Designing a nanobody against an antibiotic biosynthesis monooxygenase

The target, an antibiotic biosynthesis monooxygenase from Enterobacterales: MALWQATFIFEKREYDDEFYALNKQIEQATLQSTGYLGMDSFRSADGKRLINNYYWSEREGMDASINDAHHLQAKQKSTQWIAGYQVIIAQIESTHNHQLEHPLQSFSHR

The starting nanobody: QVQLVESGGGLVQAGGSLRLSCAASGYISDIFLMGWYRQAPGKERELVAGINVKNGSTYYADSVKGRFTISRDNAKNTVYLQMNSLKPEDTAVYYCAALVQTGTTKRYWGQGTQVTVSS

Computed backbone of the complex, before any changes:
Amino acid sequence: MALWQATFIFEKREYDDEFYALNKQIEQATLQSTGYLGMDSFRSADGKRLINNYYWSEREGMDASINDAHHLQAKQKSTQWIAGYQVIIAQIESTHNHQLEHPLQSFSHR
Amino acid sequence: QVQLVESGGGLVQAGGSLRLSCAASGYISDIFLMGWYRQAPGKERELVAGINVKNGSTYYADSVKGRFTISRDNAKNTVYLQMNSLKPEDTAVYYCAALVQTGTTKRYWGQGTQVTVSS
């Protein structure tokens, strides 16, 4: 079974009510997407970067989440809220886990 | 905080059936996925079946496909695992899990229920 990952790395500028409203709708679309397995979130050591990792068992669900109309709207206005960002889309070749709570914990065998 | 209560485990002959239930309570509005895991003695806990409670989509481990069926009663916040054509290798403690996302994803576990399949 193929596993899919989207990683979003960004540095915050300033968030307003419009950002929070859009983000809430993006999250709802992600939670309802086919094959969604969950996410984990990290900060860089200096605290300036947020790193959000999302996981799916279905490519279709990942694509639907990424291409959601609210997500596209947020990208168009991102310079108001985000100083910079990086997106990485990957198919996971393999995954291994030892005693770490993680969305892919149960998929540690290829 | 989510609480999960499993029921329905027991002793059954090979070829028999059992139905497991898992009732969720507490802060359940943010649950997006519920599922069943199992752990046999000396083995790691493995995912058996899962259901996305927002859209009803399901997942099954290859070892149980066609024999086990996961379902959900939305009104009761309860998931079920119908286990048919049971084999001795299905013997394990079965755990209910619920995944919640209010930021990062957190997993909550039930206490487990023993399923024993004798030949």
């Amino acid at each position: 079974m193929a596993l899919w990952q989207a990683t979003f790395i960004f540095e915050k500028r300033e968030y307003d009510d419009e950002f929070y409203a859009l983000n809430k709708q993006i999250e709802q679309a992600t939670l309802q997407s086919t094959g969604y397995l969950g996410m984990d979130s990290f900060r860089s050591a200096d605290g300036k970067r947020l790193i959000n990792n999302y996981y799916w068992s279905e490519r279709e669900g990942m694509d639907a989440s990424i291409n959601d109309a609210h997500h596209l709207q947020a990208k168009q206005k991102s310079t108001q809220w985000i100083a910079g960002y990086q997106v990485i889309i990957a198919q996971i070749e393999s995954t291994h886990n030892h005693q770490l709570e993680h969305p892919l914990q149960s998929f540690s065998h290829r | 905080q989510v609480q999960l209560v499993e029921s329905g485990g027991g002793l059954v002959q090979a070829g028999g059936s059992l139905r497991l239930s898992c009732a969720a309570s507490g802060y359940i509005s943010d649950i997006f996925l519920m599922g069943w895991y199992r752990q046999a003695p000396g083995k790691e806990r493995e995912l058996v079946a899962g259901i996305n409670v927002k859209n009803g989509s399901t997942y099954y481990a290859d070892s149980v496909k066609g024999r086990f069926t996961i379902s959900r009663d939305n009104a009761k916040n309860t998931v079920y695992l119908q286990m048919n054509s049971l084999k001795p290798e299905d013997t394990a403690v079965y755990y209910c899990a619920a995944l919640v996302q209010t930021g990062t994803t957190k997993r909550y576990w039930g206490q487990g229920t023993q399923v024993t399949v004798s030949s």

The site on the target spans a helix (Q28, L31, Q32), a strand (L37 to S41) and loop residues including M1, S33 to Y36, S57, E101 to P103 and Q105 to F107. Numbering runs sequentially along each chain and follows no antibody scheme. All structures and binding effects here are computed, and none has been measured. Each round is compared with the baseline, the best design so far.

1. Q: What does K106R in the binder's CDR3 do? A: Predicted binding is unchanged. Neither lysine nor arginine holds a steady contact with the target, so exchanging these positive side chains has little to act on. The starting design remains the baseline.

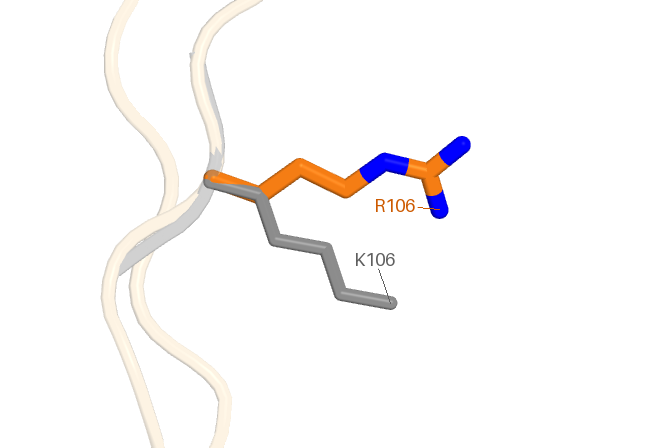
Binder substitution K106R, with no target residue near enough to draw; close-ups show old side chains in gray, new ones in orange and target residues in blue. Each close-up shows one of several predicted models, with close polar atoms joined by dashes; the text counts only contacts that most of the models share.

2. Q: How does L33Q in CDR1 fare? A: It is predicted to be tolerated, with no real gain, and is not kept. Leucine only grazes target Y36, and glutamine only grazes target S33 and Y36. Elsewhere, binder L47, Y59 and T104 gain packing, while binder Q101 loses its packing on target M39.

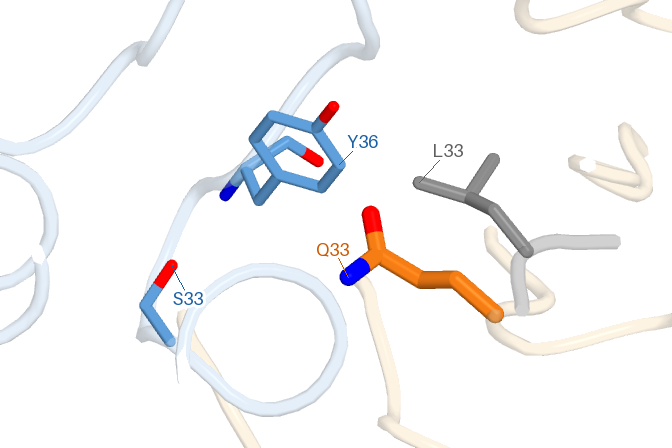
Binder L33Q with target S33 and Y36.

3. Q: What happens with Y59F in CDR2 plus G103F and T105S in CDR3? A: Predicted binding is reduced, so the baseline stands. In the baseline, binder Y59 rests on target M1 and G103 brushes target M39. Binder T105 lies against target G38 and hydrogen-bonds to the M39 backbone through both its main chain and its side chain. The variant cannot be placed reliably, and no single substitution can be blamed.

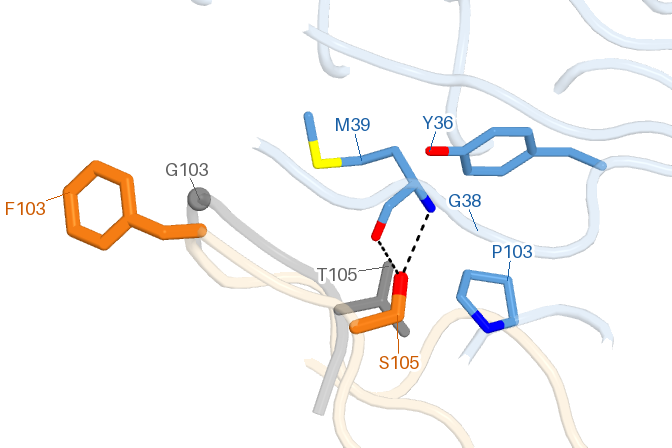
Binder T105S and G103F with target Y36, G38, M39 and P103.

4. Q: What about F32Y, N55Y and T104D, one in each CDR? A: The combination is predicted to impair binding and is dropped. Binder F32 normally sits against target L31, Y36, L37 and G38, while binder N55 and T104 hydrogen-bond to the backbone of target Q32 and M39, respectively. Added polarity, bulk or charge could each disturb these contacts, but the modelled complex is too uncertain to say which.

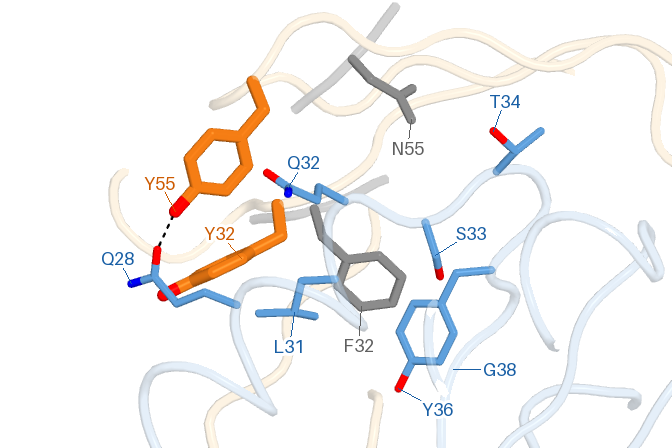
Binder F32Y and N55Y with target Q28, L31, Q32, S33, T34, Y36 and G38.

5. Q: What is the effect of F32L alone? A: The variant is predicted to bind more weakly, and F32 stays. No dependable binding pose emerges. Leucine is also hydrophobic, but it probably cannot cover target L31 and Y36 to G38 as the broad, flat phenyl ring does.

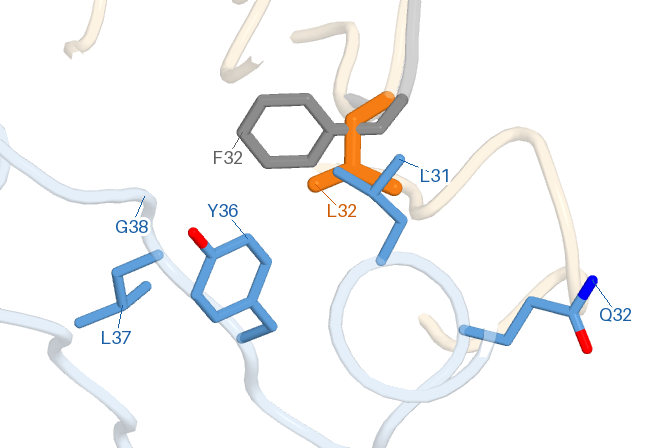
Binder F32L, laid onto the earlier design's pose, with target L31, Q32, Y36, L37 and G38.

6. Q: How does R107D in CDR3 affect the design? A: It is expected to reduce affinity sharply and is discarded. The arginine hydrogen-bonds to target Q105, whereas the aspartate variant has no trustworthy pose. A short acidic side chain may fail to reach that partner and may be repelled by nearby target E101.

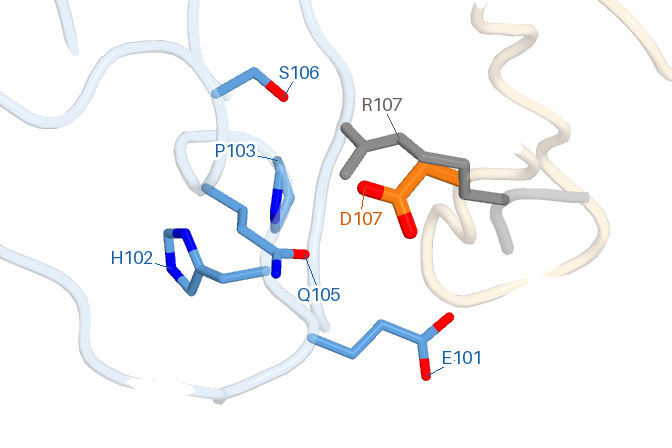
Binder R107D with target E101, H102, P103, Q105 and S106.

7. Q: What follows from K54Y in CDR2 with T102S and G103D in CDR3? A: Predicted binding is about the same, and the baseline holds. Binder Y54 adds packing on target L31 to the lysine's contact with Q32, while binder S102 and D103 make no lasting contact. Binder T104 and T105 gain packing, but binder Q101 loses its hold on target Y36 and M39. These gains and losses may cancel.

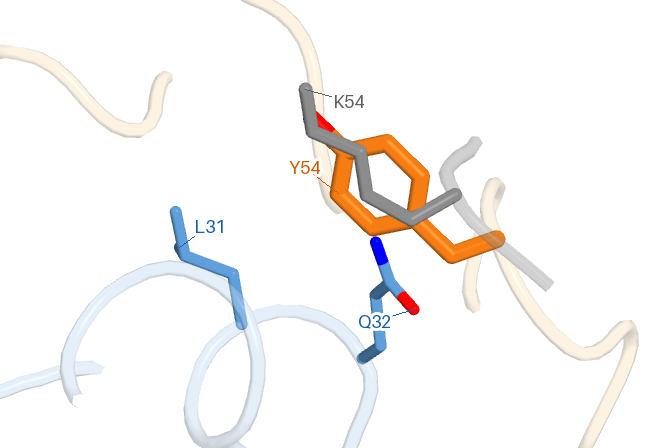
Binder K54Y with target L31 and Q32.

8. Q: What does R107F do? A: Predicted binding is improved, and this design becomes the baseline. In place of the arginine's hydrogen bond to target Q105, phenylalanine packs against target E101, H102, P103 and Q105, and its backbone hydrogen-bonds to E101. This loop appears to favor a broad nonpolar surface over either charged side chain tried, plausibly because proline and histidine rings pack well with an aromatic group.

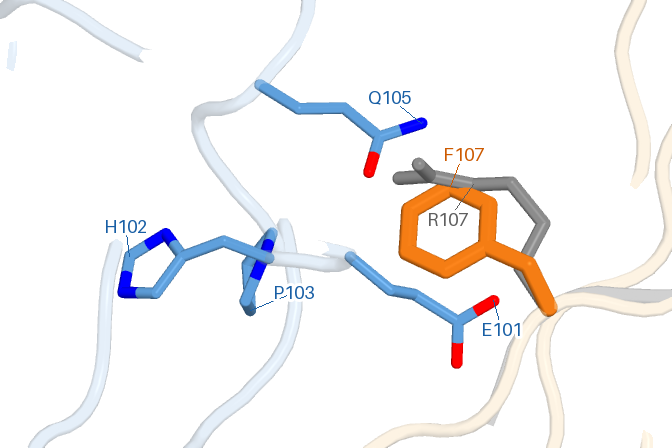
Binder R107F with target E101, H102, P103 and Q105.

9. Q: How do L33N, N55S and T104S, spread across the CDRs, perform together? A: They are expected to enhance affinity, and all are carried forward. Binder N33 hydrogen-bonds to the backbone of target Y36, a residue leucine only skimmed. Binder S55 keeps the bond to the target Q32 backbone and adds packing there. Binder S104 packs on target D40 and bonds to the S41 backbone, just as T104 does in the preceding baseline. Framework L47 also gains a main-chain bond with target S106. Short polar side chains seem well suited to exposed backbone, though the credit belongs to the set.

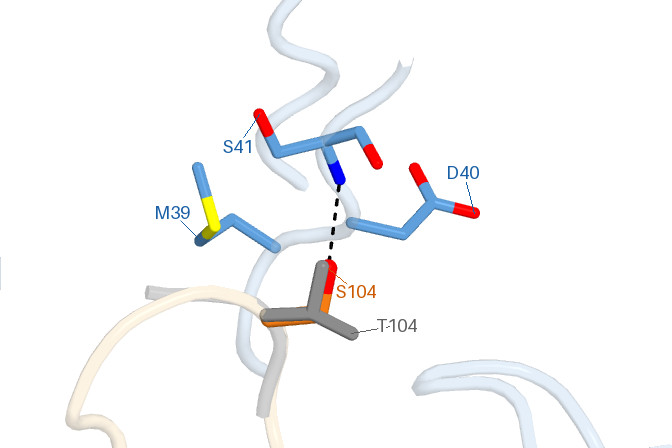
Binder T104S with target M39, D40 and S41.

10. Q: What comes of S55E and Y59S in CDR2 with T105I in CDR3? A: The set is predicted to be highly damaging and is not adopted. It removes the hydroxyls with which binder S55 and T105 bond to the backbone of target Q32 and M39, along with the binder Y59 ring that rests on target L37. Any of these losses could matter, and no reliable pose is available to separate them.

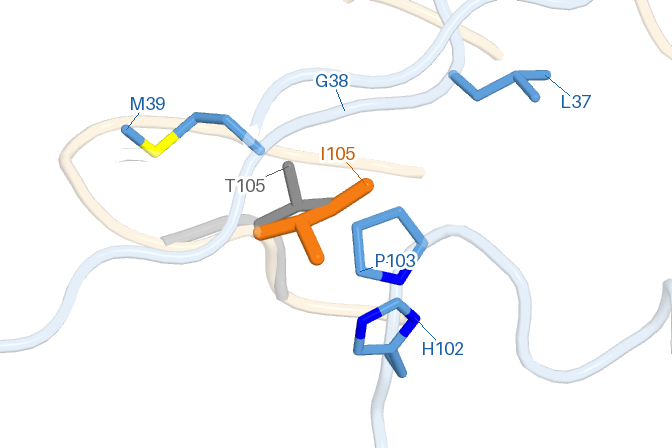
Binder T105I with target L37, G38, M39, H102 and P103.

11. Q: What does Q101E in CDR3 change? A: Predicted binding is reduced, so glutamine is retained. Both side chains pack on target L31, Y36 and M39 and hydrogen-bond to Y36, so the contacts do not explain the result. One possibility is the cost of burying a negative charge among largely nonpolar neighbors.

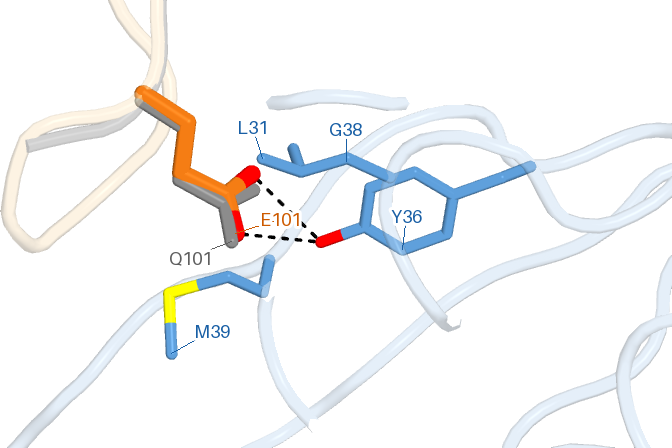
Binder Q101E with target L31, Y36, G38 and M39.

12. Q: How does T105F fare? A: This design is predicted to bind more weakly and is set aside. The ring packs on target G38, H102 and P103, but the threonine's hydrogen bonds to the M39 backbone disappear. Neighboring binder S104 also lets go of target D40 and S41. The bulk probably pushes CDR3 away from the strand, at a cost the new packing cannot repay.

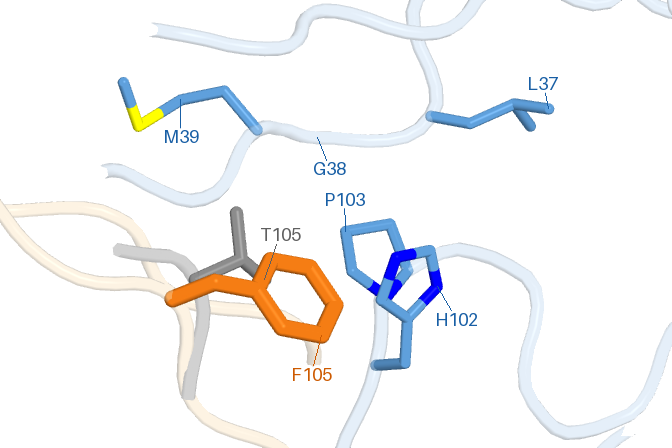
Binder T105F with target L37, G38, M39, H102 and P103.

13. Q: What is the effect of N52I in CDR2? A: It is predicted to be advantageous and joins the baseline. Asparagine's hydrogen bond to the target L31 backbone gives way to isoleucine packing on target Q32 and Y36. Nearby, binder K54 trades packing on L31 for a hydrogen bond to target Q28, while binder L47 and Y59 pick up target M1 and S57, respectively. Nonpolar contact beside the Y36 ring, with these adjustments, seems to outweigh the lost bond.

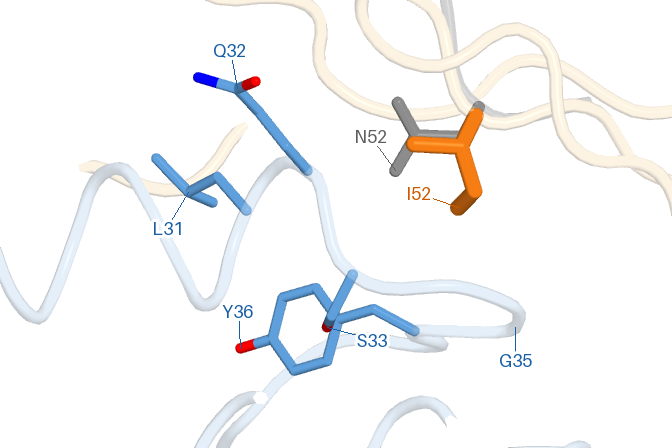
Binder N52I with target L31, Q32, S33, G35 and Y36.

14. Q: What happens with T105Y? A: It is predicted to impair binding severely, and threonine stays. The variant has no convincing pose. Tyrosine has a hydroxyl, but at the far end of a large ring, so it probably cannot reproduce threonine's close fit against target G38 and the M39 backbone. This agrees with the T105F result.

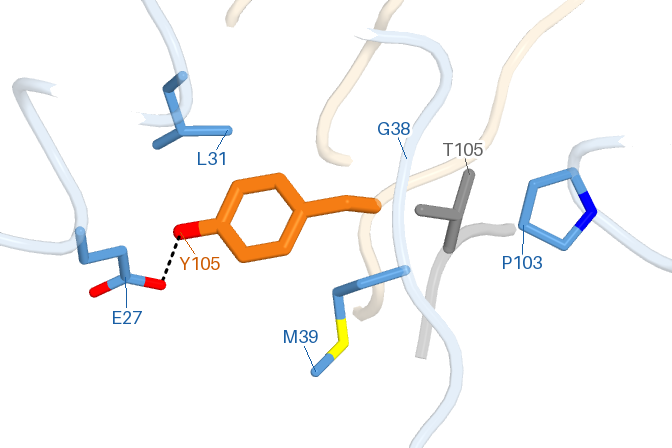
Binder T105Y with target E27, L31, G38, M39 and P103.

15. Q: What do S55A, Y59A and F107L do together? A: Predicted binding is greatly reduced, leaving the baseline in place. Binder S55 loses the hydroxyl that bonds to the target Q32 backbone. Binder Y59 loses the ring that covers target G35, L37 and S57, and binder F107 loses the ring that lies along the target's E101 to Q105 loop. With the pose uncertain, their separate costs are unknown.

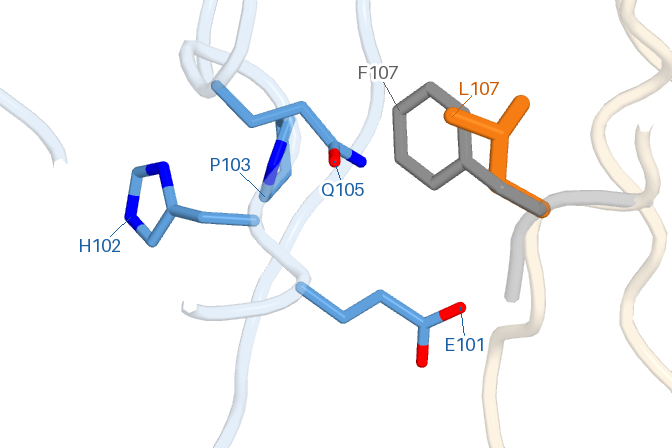
Binder F107L, laid onto the earlier design's pose, with target E101, H102, P103 and Q105.

16. Q: How do Q101M, T105Y and F107T, all in CDR3, perform? A: They are expected to reduce affinity strongly, and none is kept. No reliable complex is modelled. Methionine cannot replace glutamine's hydrogen bond to target Y36, and threonine offers the target loop less surface than phenylalanine. However, T105Y alone is already predicted to be very damaging, so this round says little about the other two.

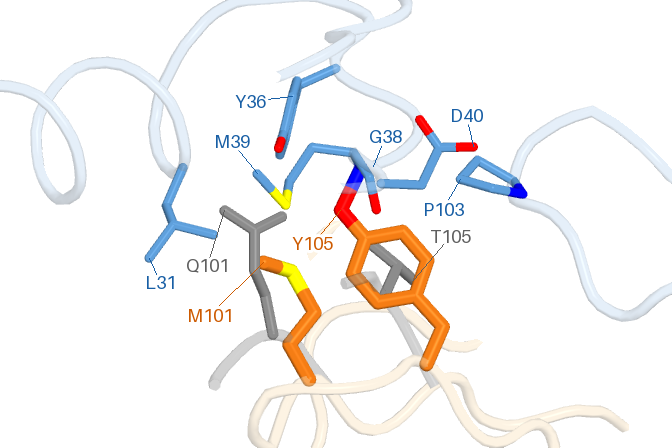
Binder T105Y and Q101M with target L31, Y36, G38, M39, D40 and P103.

17. Q: What does K106R do on the current baseline? A: Predicted binding is essentially unchanged, and lysine stays. Arginine now forms a salt bridge with target E101, which lysine only brushes. The new contact brings no clear benefit, perhaps because water competes for both charges.

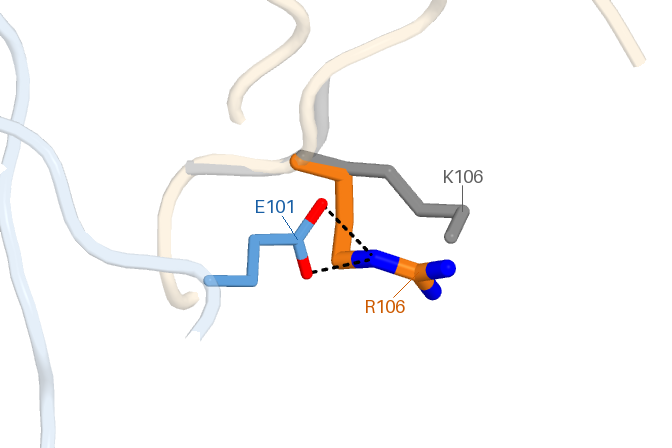
Binder K106R with target E101.

The best design is the baseline from round 13, carrying L33N, N52I, N55S, T104S and R107F. It is predicted to bind much more tightly than the starting nanobody, with moderate confidence in the modelled interface.

Its sequence: QVQLVESGGGLVQAGGSLRLSCAASGYISDIFNMGWYRQAPGKERELVAGIIVKSGSTYYADSVKGRFTISRDNAKNTVYLQMNSLKPEDTAVYYCAALVQTGSTKFYWGQGTQVTVSS

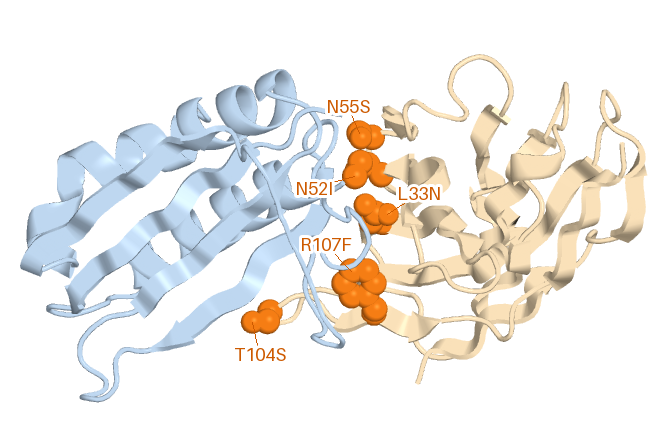
The final complex, with the target in pale blue, the binder in pale orange and the side chains that differ from the start as orange spheres.

What does this target want from a binder? The predictions favor nonpolar packing combined with hydrogen bonds to the target's backbone. The packing comes from phenylalanine at binder position 32 over target L31 and Y36 to G38, isoleucine at 52 against target Q32 and Y36, and phenylalanine at 107 along the target's E101 to Q105 loop. Binder position 101 favors neutral glutamine beside target Y36, and 105 favors compact threonine against the strand at target M39. Short polar residues at binder 33, 55 and 104 and tyrosine at 59 support the interface, although their individual worth is not isolated.

The predictions argue against acidic side chains at binder 101 or 107, aromatic bulk at 105 and replacing the ring at 32 with leucine. They show no gain from exchanging lysine for arginine at 106, even when a salt bridge forms.